Q: The target is ribosomal subunit interface protein: MKVQINTDKNIEGSARLESYFAAETEKSLDRFQDKITRVEIHFGDENGEKFSLHDKKCVIEVRPVKLQPITVTEHAESLEKAFSGALAKAKKSLTTTFEKIKEH

The starting binder is a nanobody: QVKLQQSGGGLVQPGGSLRLSCAASESVPGVLAWGWYRQAPGNQRELVATIYVNGMILYADSVKGRFTISRDNAKNTVYLQMNNLEPGDTAVYYCNLLPFSTTRFSVEYWGQGTQVTVSS

Where do they meet?

A: Mainly along a target helix. Numbering each chain sequentially, target R16 is surrounded by binder Y37, T50, Y52, N96, L98 and E108. CDR2 also covers target Y20, A23 and E24, while F100 in CDR3 reaches target F21 and E80. All structures and effects of edits here are computed, not measured.

Q: Taking that as the parent sequence, which way would binding move with T50E and N96Y?

A: Downward, the prediction suggests. In the parent sequence, T50 in CDR2 rests against target R16, and N96 in CDR3 hydrogen-bonds to it. The mutant has no reliable pose. Two larger side chains may crowd the arginine despite glutamate's complementary charge.

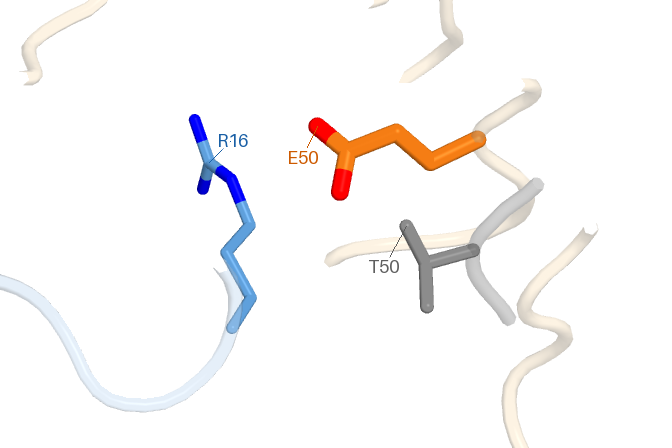
T50E beside target R16, with the old side chain gray, the new one orange and target residues blue. The close-ups each come from a single predicted structure, whose polar contacts are dashed; some don't hold up in repeat predictions, and the text doesn't count them.

Q: Could V53I with L98I boost binding?

A: No, predicted binding drops. Binder V53 touches target Y20, and binder L98 touches target R16. Both edits keep the hydrophobic character, so shape may be the problem, but the mutant's placement is too uncertain to tell.

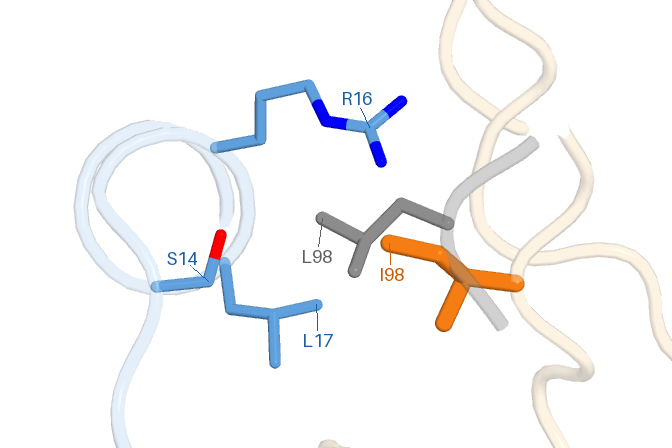
L98I with target S14, R16 and L17.

Q: Is Y52F with E108Q favourable or unfavourable?

A: Favourable, as modelled, and both edits enter the parent sequence. Binder F52 keeps tyrosine's contacts with target R16 and Y20, so the hydroxyl seems dispensable. In CDR3, Q108 replaces a salt bridge to target R16 with a hydrogen bond. These contacts don't explain the gain.

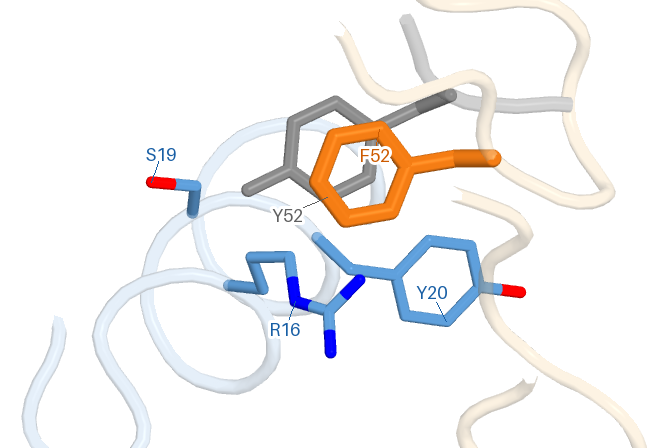
Y52F with target R16, S19 and Y20.

Q: Would F52K with T102L count as affinity maturation?

A: No, predicted affinity erodes sharply. Binder F52 lies against target R16 and Y20, while T102 in CDR3 only grazes target L79. No clear pose emerges for the mutant. Trading a ring for a positive charge beside arginine is a plausible cause, though the edits aren't separated.

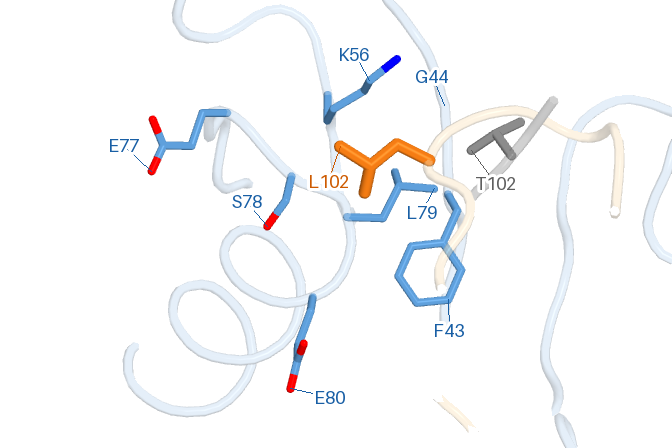
T102L overlaid on the parent sequence's pose, near target F43, L79 and E80.

Q: With L32H and T102Y, would the complex be more or less stable?

A: Much less stable in the prediction, with no dependable pose. L32 in CDR1 sits against target Y20 and F21, an aromatic patch that may suit leucine better than polar histidine. Tyrosine also adds bulk where binder T102 brushes target L79.

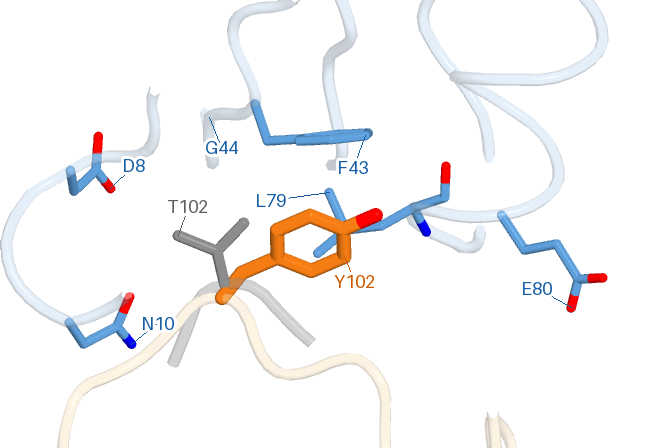
T102Y overlaid on the parent sequence's pose, near target D8, F43 and L79.

Q: Suppose the parent sequence acquires L32Y and T103I. Where does binding go?

A: It is expected to fall. In CDR3, I103 reaches target I11 and L79, where threonine has no consistent partner, but binder Y32 meets target L17 instead of Y20 and F21. The pose shifts: binder F100 trades target L79 for Y20, binder F105 leaves target I11, and binder Q108 loses its hydrogen bond to target R16. The losses may outweigh the gains.

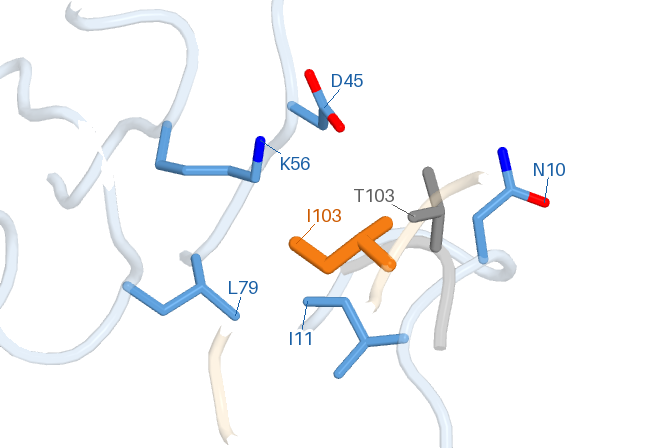
T103I with target I11, D45, K56 and L79.

Q: Could G35Y and F105Y strengthen binding?

A: No, computed binding is far weaker, and the pose is unresolved. G35 in CDR1 just reaches target R16, so there may be no room for a ring. F105 in CDR3 contacts target T7, I11, L17 and L79, a largely nonpolar setting where burying a hydroxyl could be costly.

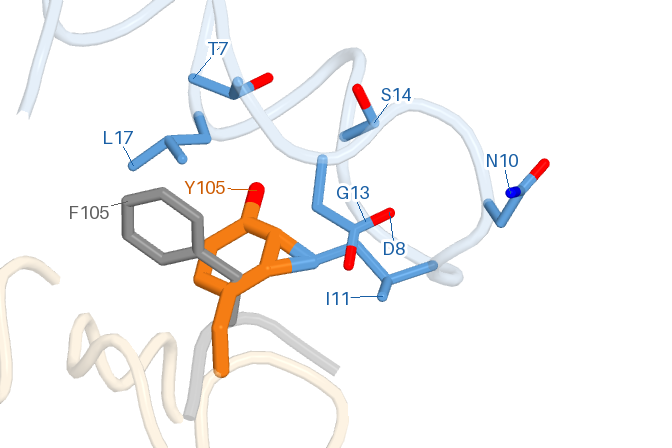
F105Y with target T7, I11 and L17.

Q: Does F52M with L98I favour binding?

A: No, the pair is predicted to be unfavourable. Binder F52 covers target R16 and Y20, and binder L98 meets target R16 and L17; their replacements cannot be placed reliably. Losing the flat ring may hurt, as may isoleucine's branch near the backbone, which has now appeared in two weaker mutants.

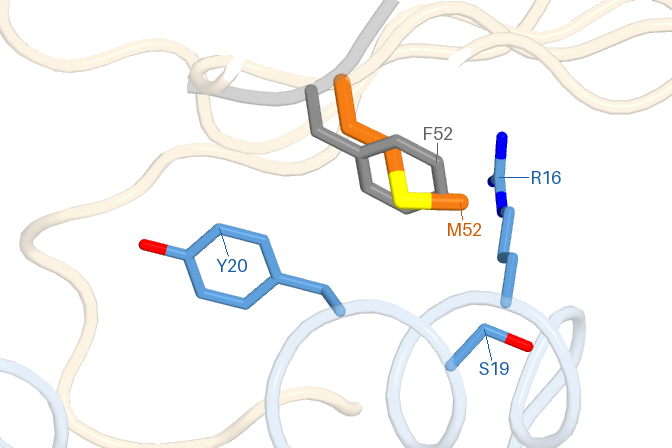
F52M with target R16, S19 and Y20.

Q: Would L98M, T103V and F105W mature affinity?

A: Yes, predicted affinity rises, and all three CDR3 edits are kept. M98 touches target G13 and L17 rather than R16 and L17. Binder V103 finds target F43, G44 and L79, which threonine doesn't steadily reach. Binder W105 keeps target I11, L17 and L79, drops T7, and adds F21 and F43. Fuller hydrophobic coverage may explain the gain, along with a new salt bridge from framework R45 to target E12.

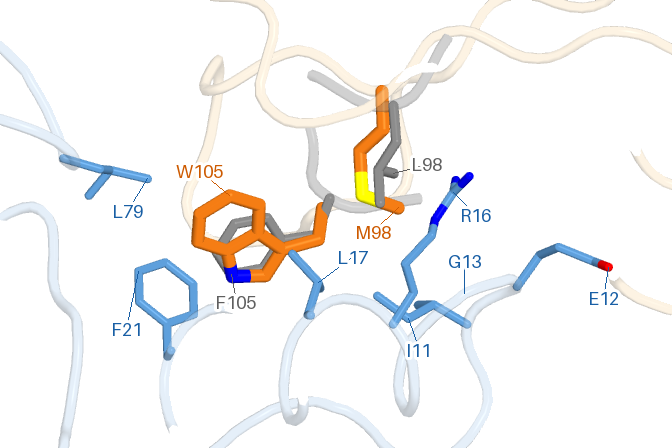
F105W and L98M with target I11, G13, L17, F21 and L79.

Q: Would A33L and R104K make the complex more or less stable?

A: More stable, as computed, so both carry forward. L33 in CDR1 touches target R16 as alanine does, perhaps more snugly. Binder position 104 stays marginal, skimming target D8 instead of I11. Contacts elsewhere are both gained and lost, leaving the cause unclear.

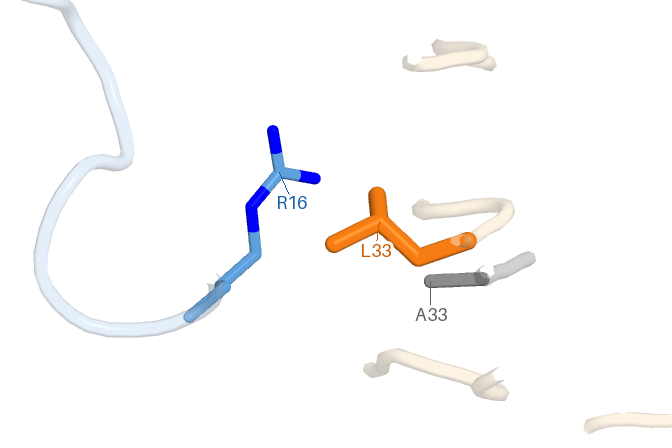
A33L beside target R16.

Q: Which way would binding move with N96D alone?

A: Upward, by prediction, and D96 joins the parent sequence. The hydrogen bond to target R16 becomes a salt bridge. Aspartate has nearly asparagine's shape, so it probably supplies a countercharge without crowding. Framework Y37 also gains a hydrogen bond to that arginine, though binder V103 loses target G44 and L79.

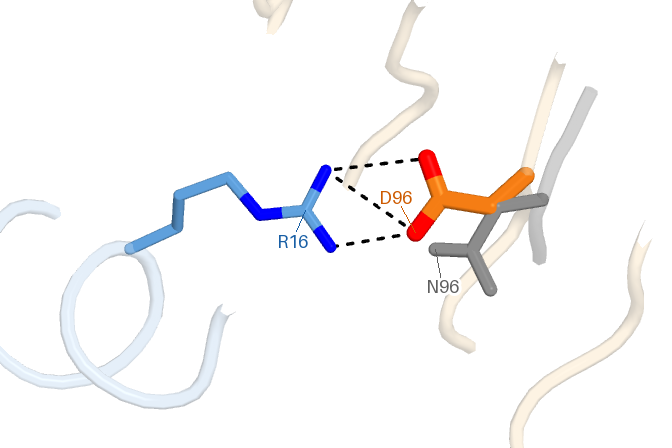
N96D beside target R16.

Q: Could N54I tighten the binder's hold?

A: No, modelled binding falls steeply. N54 in CDR2 lies against target Y20 and E24 and hydrogen-bonds to E24. The mutant has no trustworthy pose, but isoleucine's side chain cannot make that bond, suggesting the glutamate needs a polar partner.

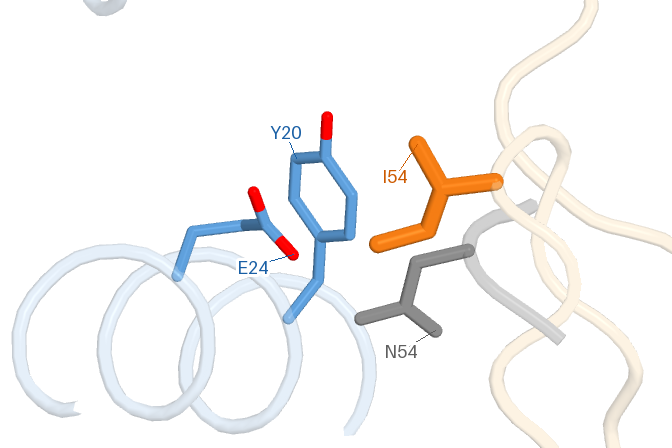
N54I with target Y20 and E24.

Q: Is F52W favourable or unfavourable?

A: Strongly unfavourable in the prediction. Tryptophan retains the contacts with target R16 and Y20 and even hydrogen-bonds to the R16 backbone. However, framework Y37 and R45 lose target E12, and binder V103 loses target I5. The larger ring may fit locally while disturbing the wider interface.

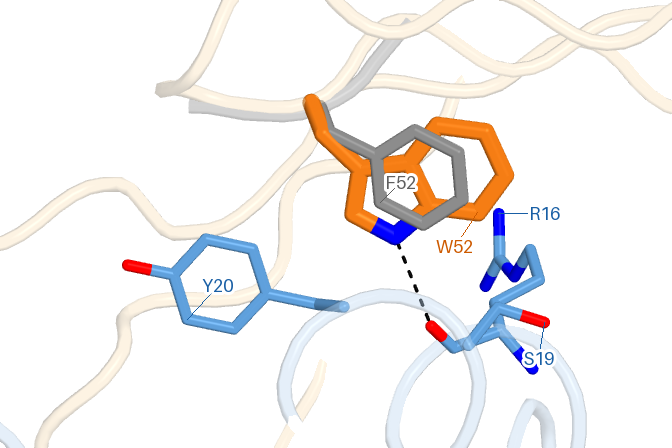
F52W with target R16, S19 and Y20.

Q: Are T50Q, D96Q and V103K an affinity-maturing combination?

A: No, expected affinity is far lower, and the pose is uncertain. Binder T50 and D96 both contact target R16, so the glutamines add bulk there and remove the countercharge. Binder V103 now sits against target I5, F21 and F43, probably a poor home for lysine. Any of the three could contribute.

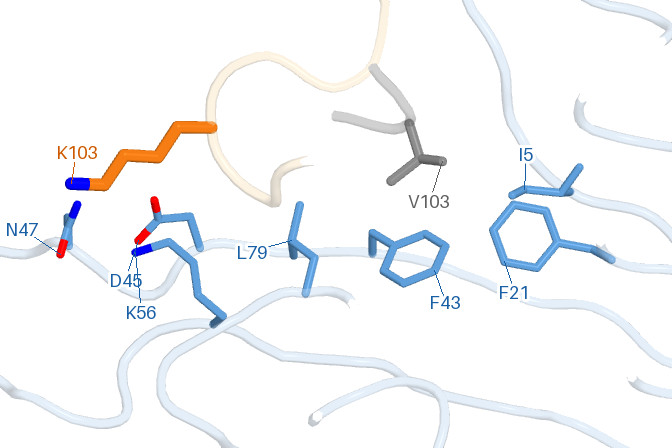
V103K overlaid on the parent sequence's pose, near target I5, F21 and F43.

Q: If F100L and Q108E go in, how stable is the complex?

A: Less stable, as modelled. Binder F100 spans target Y20, F21, F43, L79, E80 and F83, whereas leucine keeps only E80 in a shifted pose. Binder E108 forms a salt bridge to target R16, giving up glutamine's contacts with target I11 and the E12 backbone. Framework R45 also loses its salt bridge to target E12. The new charge pair apparently cannot compensate.

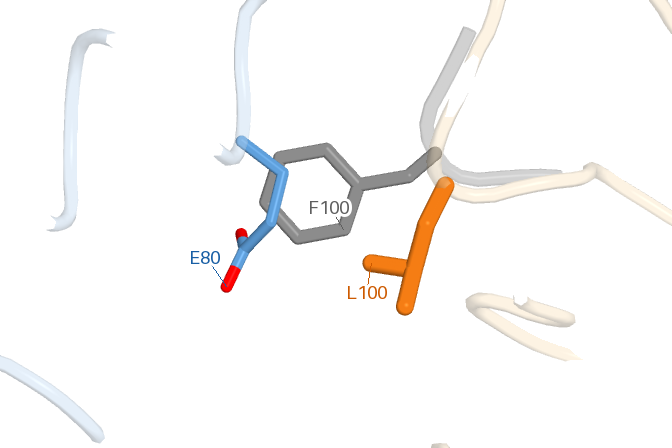
F100L near target E80, with the old binder overlaid on the new pose.

Q: Where would binding head with N54I, D96Q and F100K?

A: Far downward, the prediction says, with no settled pose. The edits remove the side chains that hydrogen-bond to target E24, pair with target R16 and fill the patch around target F21 and F83. N54I is very damaging alone, so the others' shares are unknown.

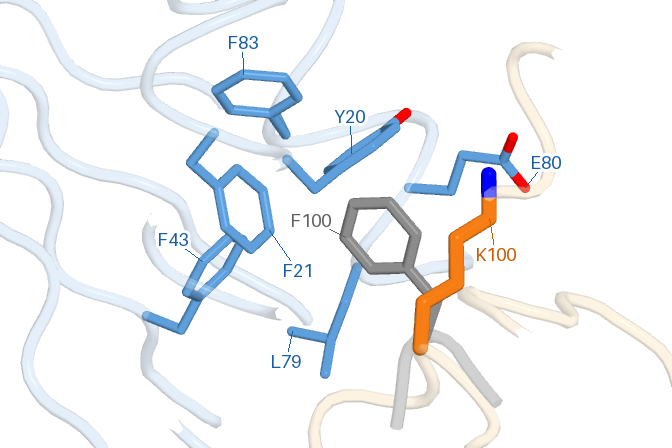
F100K overlaid on the parent sequence's pose, among target Y20, F21, F43 and F83.

Q: Could G35K with S106G improve binding?

A: No, a large loss is predicted, and the mutant cannot be placed with confidence. Lysine adds bulk and like charge where binder G35 skims target R16. In CDR3, glycine removes the hydroxyl of S106, which hydrogen-bonds to target D8, and may loosen the loop.

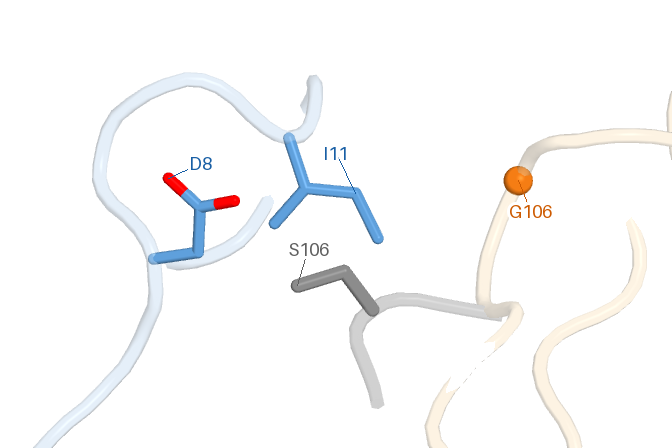
S106G overlaid on the parent sequence's pose, near target D8 and I11.

Q: Is G35R by itself favourable or unfavourable?

A: Very unfavourable, as computed. Glycine only lightly contacts target R16, and the mutant lacks a reliable pose. Repulsion may contribute, but the mutant with neutral tyrosine here also fares badly, so lack of space is the simplest shared explanation.

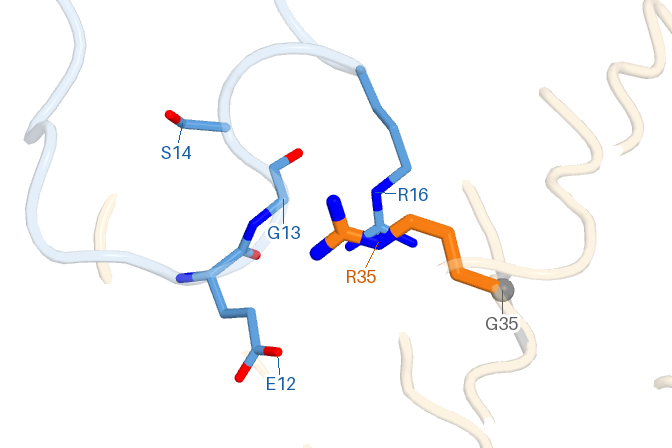
G35R overlaid on the parent sequence's pose, near target E12, G13 and R16.

Q: Would L33V, F52D and F100L mature affinity?

A: No, predicted affinity drops greatly. Binder L33 and F52 flank target R16, and binder F52 and F100 both touch target Y20. The new contacts are uncertain, but all three side chains shrink, and aspartate's charge seemingly cannot make up for the lost packing.

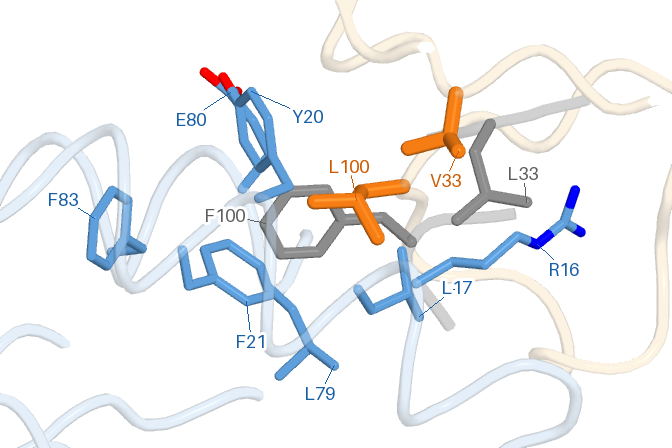
F100L and L33V with target R16, Y20, F21 and F83.

Q: Which design comes out best overall?

A: The one carrying A33L, Y52F, N96D, L98M, T103V, R104K, F105W and E108Q, which has a confidently modelled interface and is predicted to bind far better than the start: QVKLQQSGGGLVQPGGSLRLSCAASESVPGVLLWGWYRQAPGNQRELVATIFVNGMILYADSVKGRFTISRDNAKNTVYLQMNNLEPGDTAVYYCDLMPFSTVKWSVQYWGQGTQVTVSS

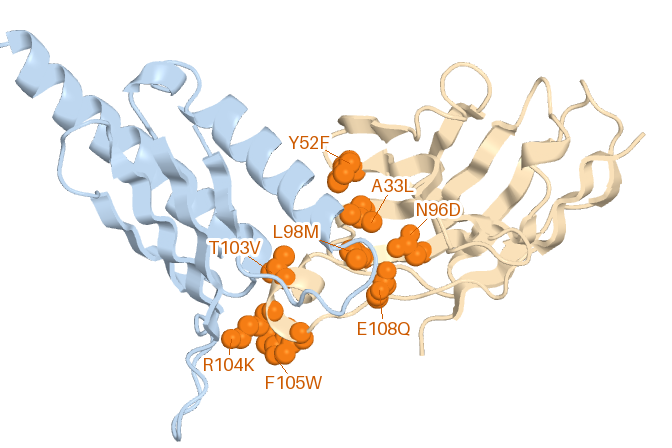
The whole final complex, with the target pale blue, the binder pale orange and side chains that differ from the start as orange spheres.

Q: What does this target want from a binder?

A: The predictions favour a close-fitting pocket around target R16, lined by binder L33, Y37, L47, T50 and F52, with D96 as a compact countercharge. N96D is the only gain traced to a single edit.

They also favour hydrophobic coverage of target L17, Y20, F21, F43 and L79. Binder F100 supplies the central ring, supported by aliphatic L32, M98 and V103, while W105 ends up against target D45, K56 and L79. Around this core they favour polar partners: binder N54 for target E24, binder R45 and Q108 for target E12, and binder S106 for target D8.

The clearest things to avoid in the binder, from single edits, are arginine in place of G35, tryptophan at 52 and isoleucine at 54. Combined edits argue more tentatively against other large residues at 35, extra bulk at 50 and 96, histidine or tyrosine at 32, isoleucine at 98, losing the rings at 52 and 100, and placing charge at 52, 100 or 103.